# Mutating a minibinder against a general stress protein

The target was a Bacteroidota general stress protein with an FMN-binding split barrel domain: MNTQTAQETQAQILKNKILELQSALFFSESSSIVKLPTHVISEVEIDEEEQIWFVIPKPVQHIDAFDKEIPAKLDFFRKGMDFFVKVTGTAYIIADREEIDYHPTLSAEMKERMKGERVIAMKVRMQDMELVDNSPKPTRNWFQASRSQLSSWFF

The starting binder, a 69-residue minibinder, was: QKLSEKTQERLKRLYPILKRLLKEAGFSEEDIEELAKLLYIILKRAEESGAEIEDSTIKKFIYLYFFPN

The two are predicted to dock like this:
Amino acid sequence: MNTQTAQETQAQILKNKILELQSALFFSESSSIVKLPTHVISEVEIDEEEQIWFVIPKPVQHIDAFDKEIPAKLDFFRKGMDFFVKVTGTAYIIADREEIDYHPTLSAEMKERMKGERVIAMKVRMQDMELVDNSPKPTRNWFQASRSQLSSWFF
Amino acid sequence: QKLSEKTQERLKRLYPILKRLLKEAGFSEEDIEELAKLLYIILKRAEESGAEIEDSTIKKFIYLYFFPN
């Protein structure tokens, strides 16, 4: 039986779902010296090494973490989809423009975006990906629990 | 599993504002329920991660979610 092929297909399916969703919340966890603010990510690309590439606005505070590994999470959502994707990984701030310019598979559009003056370029090496079923049609139990929780929060 | 009291207060403040925005834009009651679900998931995820998330970032994400390009 070919479990290697099944695992590769599952991983490819998850990557395709991330690219389909595109929009995410980026959370940097504060175990590192640098704590980046949580940001909305609008567009991403995934390279051959399963790294997610994107930009964030330059933060107001000074960043001195170009060689640091930053524990991070990306939660991908899109309206109309039956799922969302949670990614856990390690984020890196890209200091070397040549890494961007000579990257073999990033699109020209992404490369240009990453070199903008008002952004910092980032990549996340994915360590774990979880597909969460977000079926819009309720299981009755889920729907009732959410309504009850909402009532307790807002009334 | 339960959200902290601080996070519950954020929900009580943010949800009515965003709900009104969606209603004024013509979104359905199903979309309003989806908003509540998303706010819960976002705030729970941030709390579990020890991450800080500003109200403006939550609003921006919700806006992009419901009003895509």

Binder helices 2 and 3 and their connecting loop lay against target strand residues L25, F27, V40, D75 and F84, and loop residues T38, F77 and K79. Binder helix 1 met W153 and F154 in a target helix. All structures and binding effects here were computed, not measured, and may be mistaken.

Each design was compared with the reference, the best design so far, which was initially the starting binder.

## Design 1: I to N at position 53, T to L at position 57

With these two mutations, the model made binding far less likely and could not place the binder reliably. Binder loop residue I53 had rested on target L25 and T38, and T57 in helix 3 on target T38 and H39. Polar asparagine may have suited that greasy patch poorly, but neither mutation was tested alone.

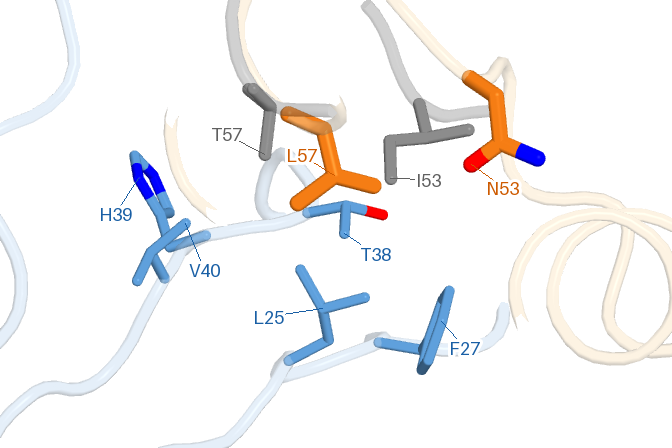
I to N at position 53 and T to L at position 57, overlaid on the earlier pose, with old side chains gray, new ones orange and target L25, T38 and H39 blue. Here and below, any dashes link polar atoms that lie close in one sampled model; the text follows the consensus of the predictions, so the two can differ.

## Design 2: L to Y at position 3

Tyrosine in the binder's opening loop left predicted binding about the same and was not kept. Like leucine, it touched target W153, and it added packing and a hydrogen bond with target Q149, apparently to little advantage.

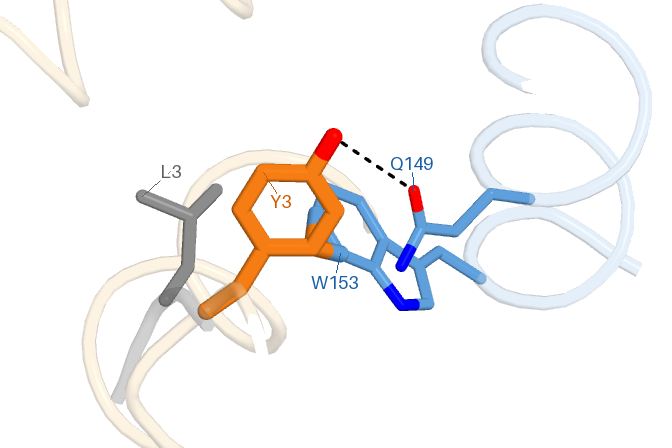
L to Y at position 3, beside target Q149 and W153.

## Design 3: Y to L at position 40

Leucine at this helix 2 position made little difference to predicted binding, so the reference stood. Tyrosine had leaned on target Q149 and W153, whereas the shorter leucine found no lasting partner and the binder shifted. The ring's contacts seemed dispensable.

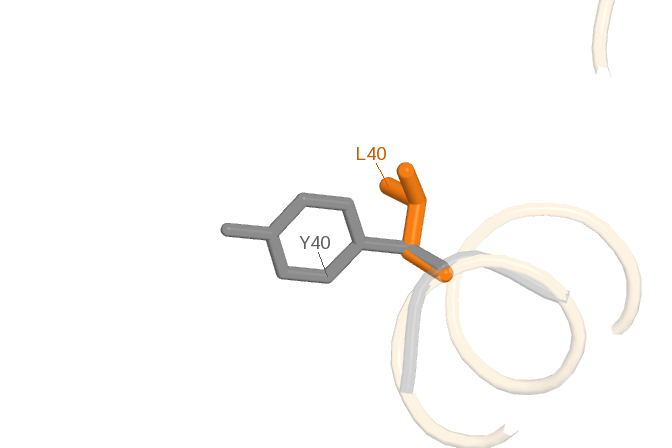
Y to L at position 40, with the old binder overlaid on the new pose and no target residue near enough to draw.

## Design 4: A to E at position 51

Glutamate in the connecting loop was predicted to diminish binding and was dropped. Alanine had sat against target F27, but the mutant had no dependable placement. A longer, charged side chain probably fitted badly beside that ring.

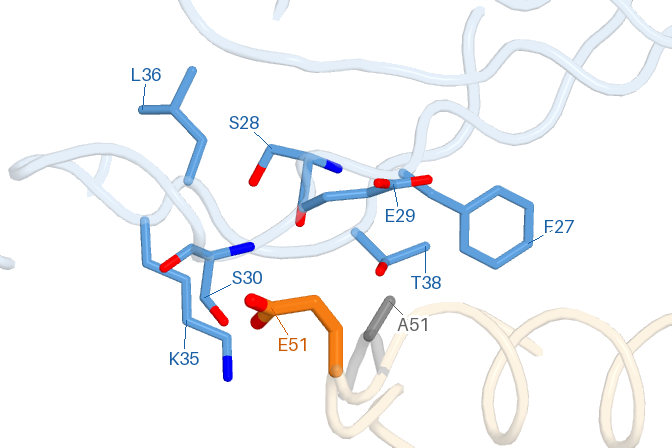
A to E at position 51, overlaid on the earlier pose near target F27, E29, S30 and T38.

## Design 5: F to L at position 27, K to G at position 37

This pair was predicted to boost binding, and the design became the reference. Binder loop residue 27 lost its contact with target K79. In helix 2, lysine had lain against target W142, while glycine only grazed target W142 and W153.

The binder shifted: its S49 met target F27, its G50 backbone hydrogen-bonded to target S30, and its L3 left target W153. Removing bulk may have allowed better seating, though neither mutation could be credited alone.

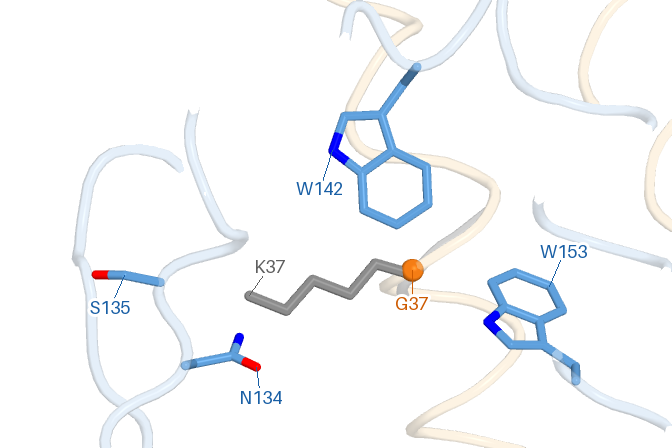
K to G at position 37, near target W142 and W153.

## Design 6: L to F at position 64

With phenylalanine here in helix 3, the design was less likely to bind, by the model, and was set aside. Leucine had skimmed target S23, V40 and S42, and the ring pressed on the latter two. Binder Y40 gained contact with target L150, but binder G50 lost its hydrogen bond to the target S30 backbone. The extra bulk may have disturbed the loop's fit.

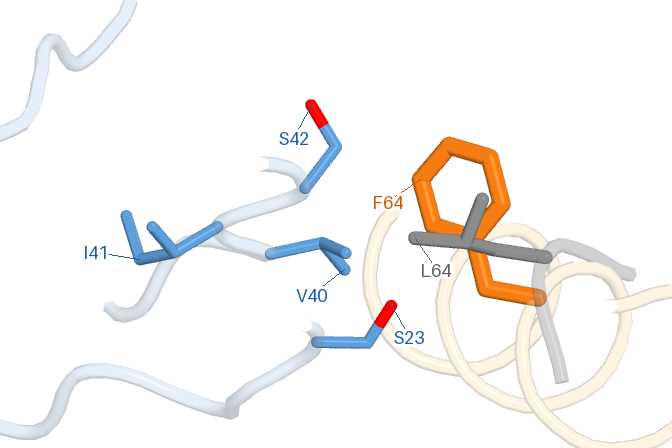
L to F at position 64, beside target S23, V40 and S42.

## Design 7: D to Q at position 31, E to Q at position 52

The two glutamines diminished predicted binding and were not retained. Binder residue 31, in helix 2, lost its salt bridge to target K79, while loop residue 52 still bonded to target T38 through its backbone. Binder S49 left target F27, and binder G50 lost its bonds to target S30. Either charge removal or loosening of the loop could have been responsible.

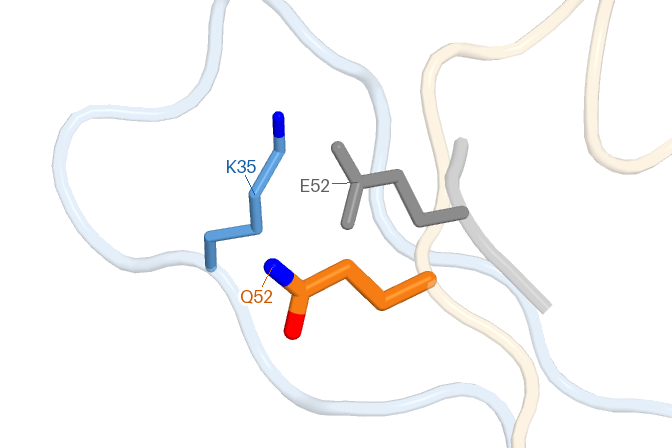
E to Q at position 52, near target K35.

## Design 8: G to K at position 50

Lysine in the connecting loop made binding more likely, by the model, giving a new reference. Glycine's backbone had hydrogen-bonded to target S30, whereas lysine only brushed target S28, E29 and S30. Binder L11 also lost contact with target F154. These contacts did not explain the gain.

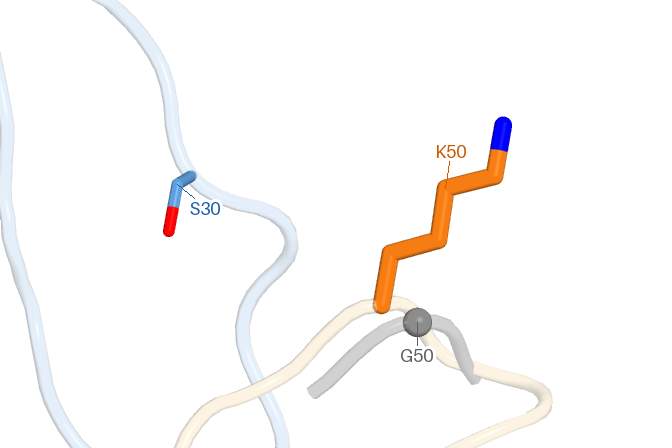
G to K at position 50, beside target S30.

## Design 9: L to V at position 38, A to L at position 51

Predicted binding fell sharply with this pair, which was discarded. Binder L38 in helix 2 had touched target F77, and binder A51 target F27; afterward, the binder's placement was uncertain. Crowding at position 51 would agree with design 4, although the shorter valine may also have contributed.

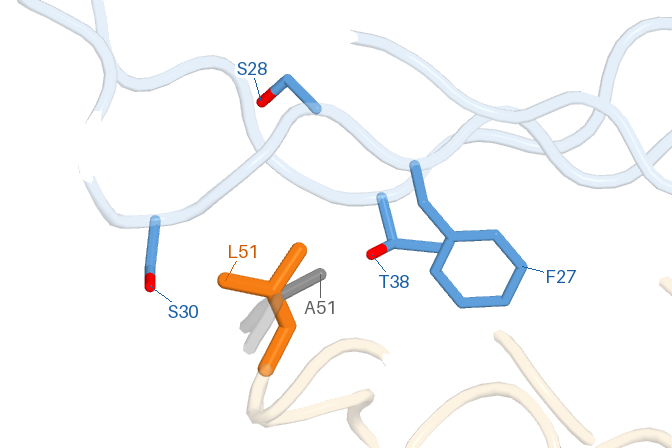
A to L at position 51, among target F27, S28, S30 and T38.

## Design 10: A to R at position 51

Arginine alone made the design far less likely to bind, by the model, so alanine stayed. No reliable arrangement replaced alanine's fit against target F27. Acidic, hydrophobic and basic replacements had now all accompanied losses, suggesting that size mattered more than charge.

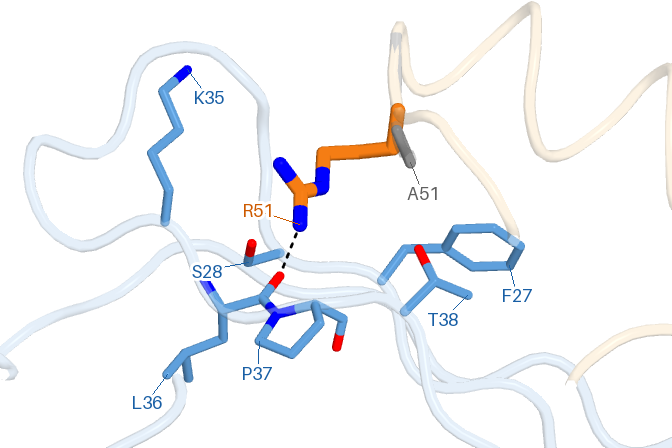
A to R at position 51, near target F27, K35 and T38.

## Design 11: D to N at position 31

Predicted binding held steady with asparagine in helix 2, and the reference was unchanged. The salt bridge to target K79 became a hydrogen bond, so a neutral polar partner appeared sufficient for that lysine.

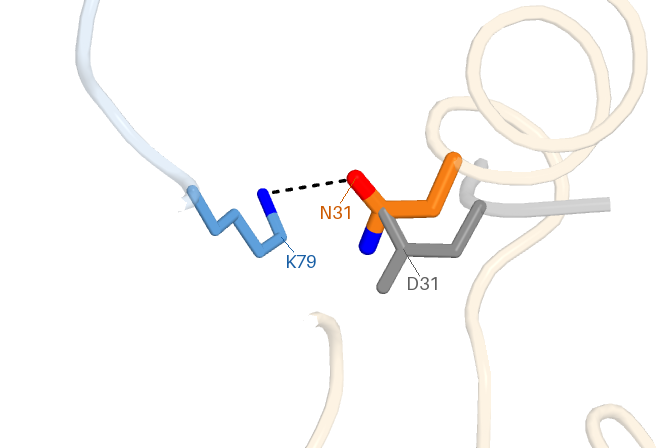
D to N at position 31, beside target K79.

## Design 12: E to H at position 30

The histidine design was about as likely to bind as the reference, by the model, and was not adopted. Neither side chain at this helix 2 position engaged the target consistently, which probably explained the tolerance. Binder A36 gained contact with target L150 without evident benefit.

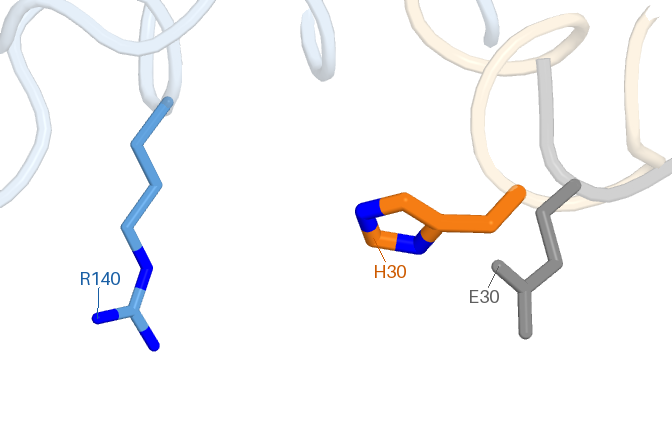
E to H at position 30, near target R140.

## Design 13: E to Q at position 48

Glutamine late in helix 2 had no clear effect on predicted binding, and glutamate stayed. Both residues only grazed target K73, so the negative charge seemed to contribute little.

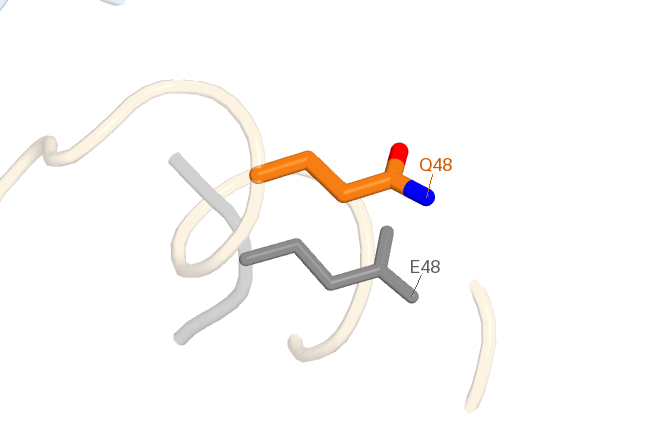
E to Q at position 48, with no target residue near enough to draw.

## Design 14: R to Y at position 45

Tyrosine at this helix 2 position was predicted to diminish binding greatly and was rejected. Arginine had lain against target F27 and formed a salt bridge with target D75, despite the nearby positive charges of target K73 and K86. Tyrosine touched target D75, F77 and F84, and binder S49 lost target F27. Aromatic packing apparently could not replace the charge pair and the F27 contacts.

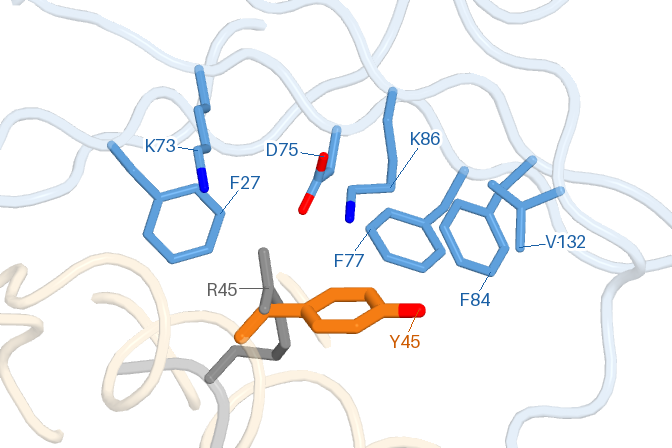
R to Y at position 45, among target F27, D75, F77 and F84.

## Design 15: I to A at position 42, S to I at position 49

Together, these helix 2 mutations boosted predicted binding and were carried forward. Alanine largely gave up position 42's contact with target L25, while binder I49 kept serine's contact with target F27 and added target K73.

Binder L11 regained target F154, binder T57 hydrogen-bonded to the target T38 backbone, and binder L64 met target S23. Binder R45 was no longer close to target K73, and binder F61 left target A24 and V40. Better hydrophobic cover of target F27 and less charge repulsion were plausible reasons, but the mutations were not separated.

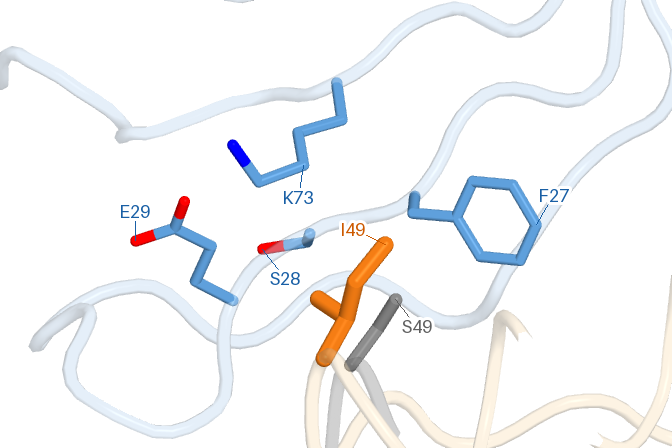
S to I at position 49, beside target F27 and K73.

## Design 16: E to D at position 33

Shortening this helix 2 acid neither boosted nor diminished predicted binding appreciably, and the reference remained. Glutamate had only brushed target F143 and aspartate had no regular partner, so there was probably little to lose.

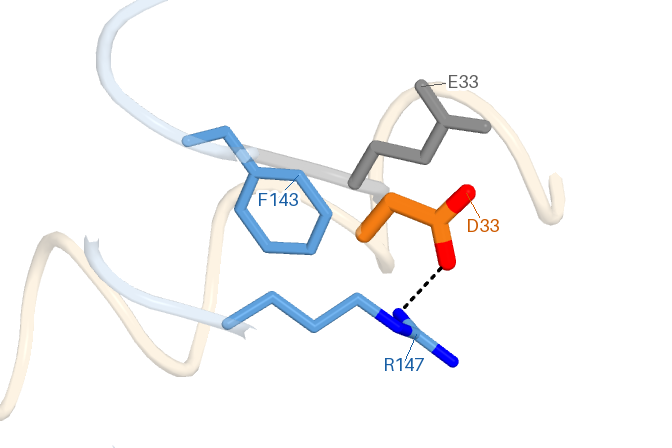
E to D at position 33, near target F143 and R147.

## Design 17: E to Y at position 52, F to L at position 61

By the model, this double mutant was far less likely to bind, and it was dropped. The binder's E52 backbone had hydrogen-bonded to target T38, and its F61 in helix 3 had rested on target L25 and F77. No trustworthy complex emerged afterward. Leucine may have underfilled that patch, or tyrosine may have disturbed the loop.

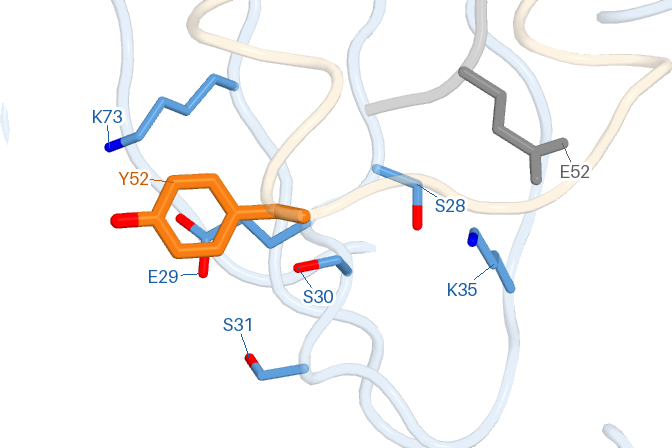
E to Y at position 52, overlaid on the earlier pose near target E29, S30 and K35.

## Design 18: E to T at position 52, F to Y at position 61

Threonine and tyrosine at the same positions also diminished predicted binding severely and were discarded. The binder's placement was again unresolved, leaving its contacts with target T38, L25 and F77 in doubt. A buried hydroxyl at position 61 or a branched residue in the loop could have been costly; the pairing did not distinguish them.

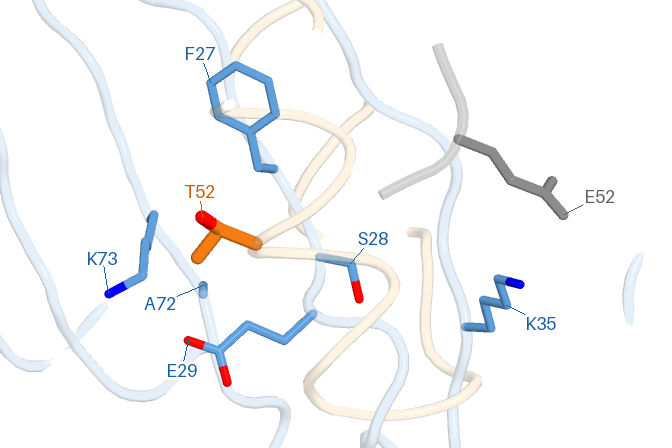
E to T at position 52, overlaid on the earlier pose near target F27, E29 and K35.

## Design 19: I to Y at position 41

Tyrosine here in helix 2 was predicted to boost binding and was kept. Isoleucine had touched target F77 and F84 at the start, but had no stable contact in the reference. Tyrosine lay against target D75, F84 and F143 and hydrogen-bonded to that aspartate. A ring with a polar tip probably suited this mixed aromatic and acidic surface.

Binder E34 also gained a salt bridge to target K79 and a hydrogen bond to target N141, while binder A36 met target W153.

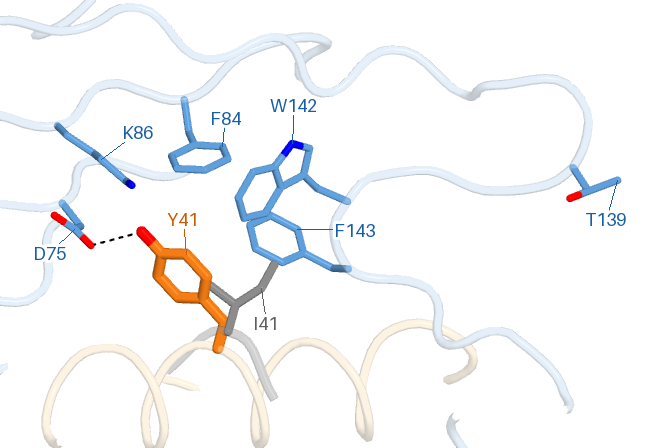
I to Y at position 41, among target D75, F84 and F143.

## The final design

Design 19 was the best overall and, by the model, far more likely to bind than the starting binder. It carried F to L at position 27, K to G at position 37, I to Y at position 41, I to A at position 42, S to I at position 49 and G to K at position 50.

Its sequence was: QKLSEKTQERLKRLYPILKRLLKEAGLSEEDIEELAGLLYYALKRAEEIKAEIEDSTIKKFIYLYFFPN

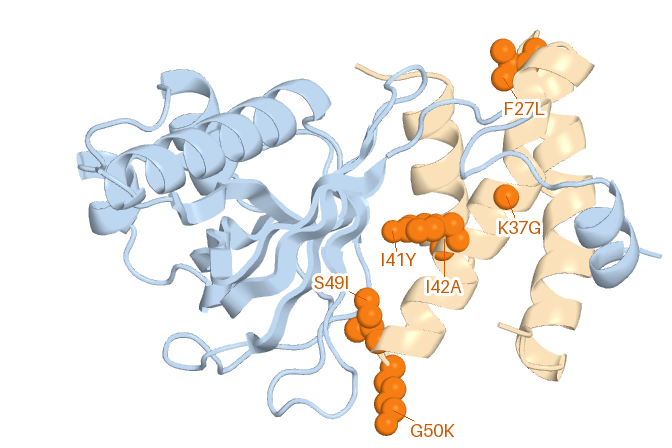
The final complex, with the target pale blue, the binder pale orange and side chains that differ from the start as orange spheres.

## What the predictions favored for this target

Around target D75, the predictions favored arginine at binder position 45 for a salt bridge, and tyrosine at 41 for a hydrogen bond and aromatic packing. Against target F27, they favored a small alanine at binder position 51 and a hydrophobic isoleucine at 49, the latter tested only with alanine at 42. Smaller residues at binder positions 27 and 37 helped as a pair, and the final G37 backbone bonded to target F143.

The final binder also used its K50 and E52 backbones to hydrogen-bond to target S30 and T38, and its F61 to cover target L25 and F77. Keeping binder E52 and F61 looked prudent, although neither was mutated alone. Binder L11, K12 and Y15 covered the target's W153 and F154 patch but were never varied.

The changes to avoid, by these predictions, were larger residues at binder position 51, tyrosine at 45, phenylalanine at 64, asparagine at 53 with leucine at 57, and paired glutamines at 31 and 52. Binder positions 3, 30, 31, 33, 40 and 48 tolerated the single mutations tried, without a predicted gain.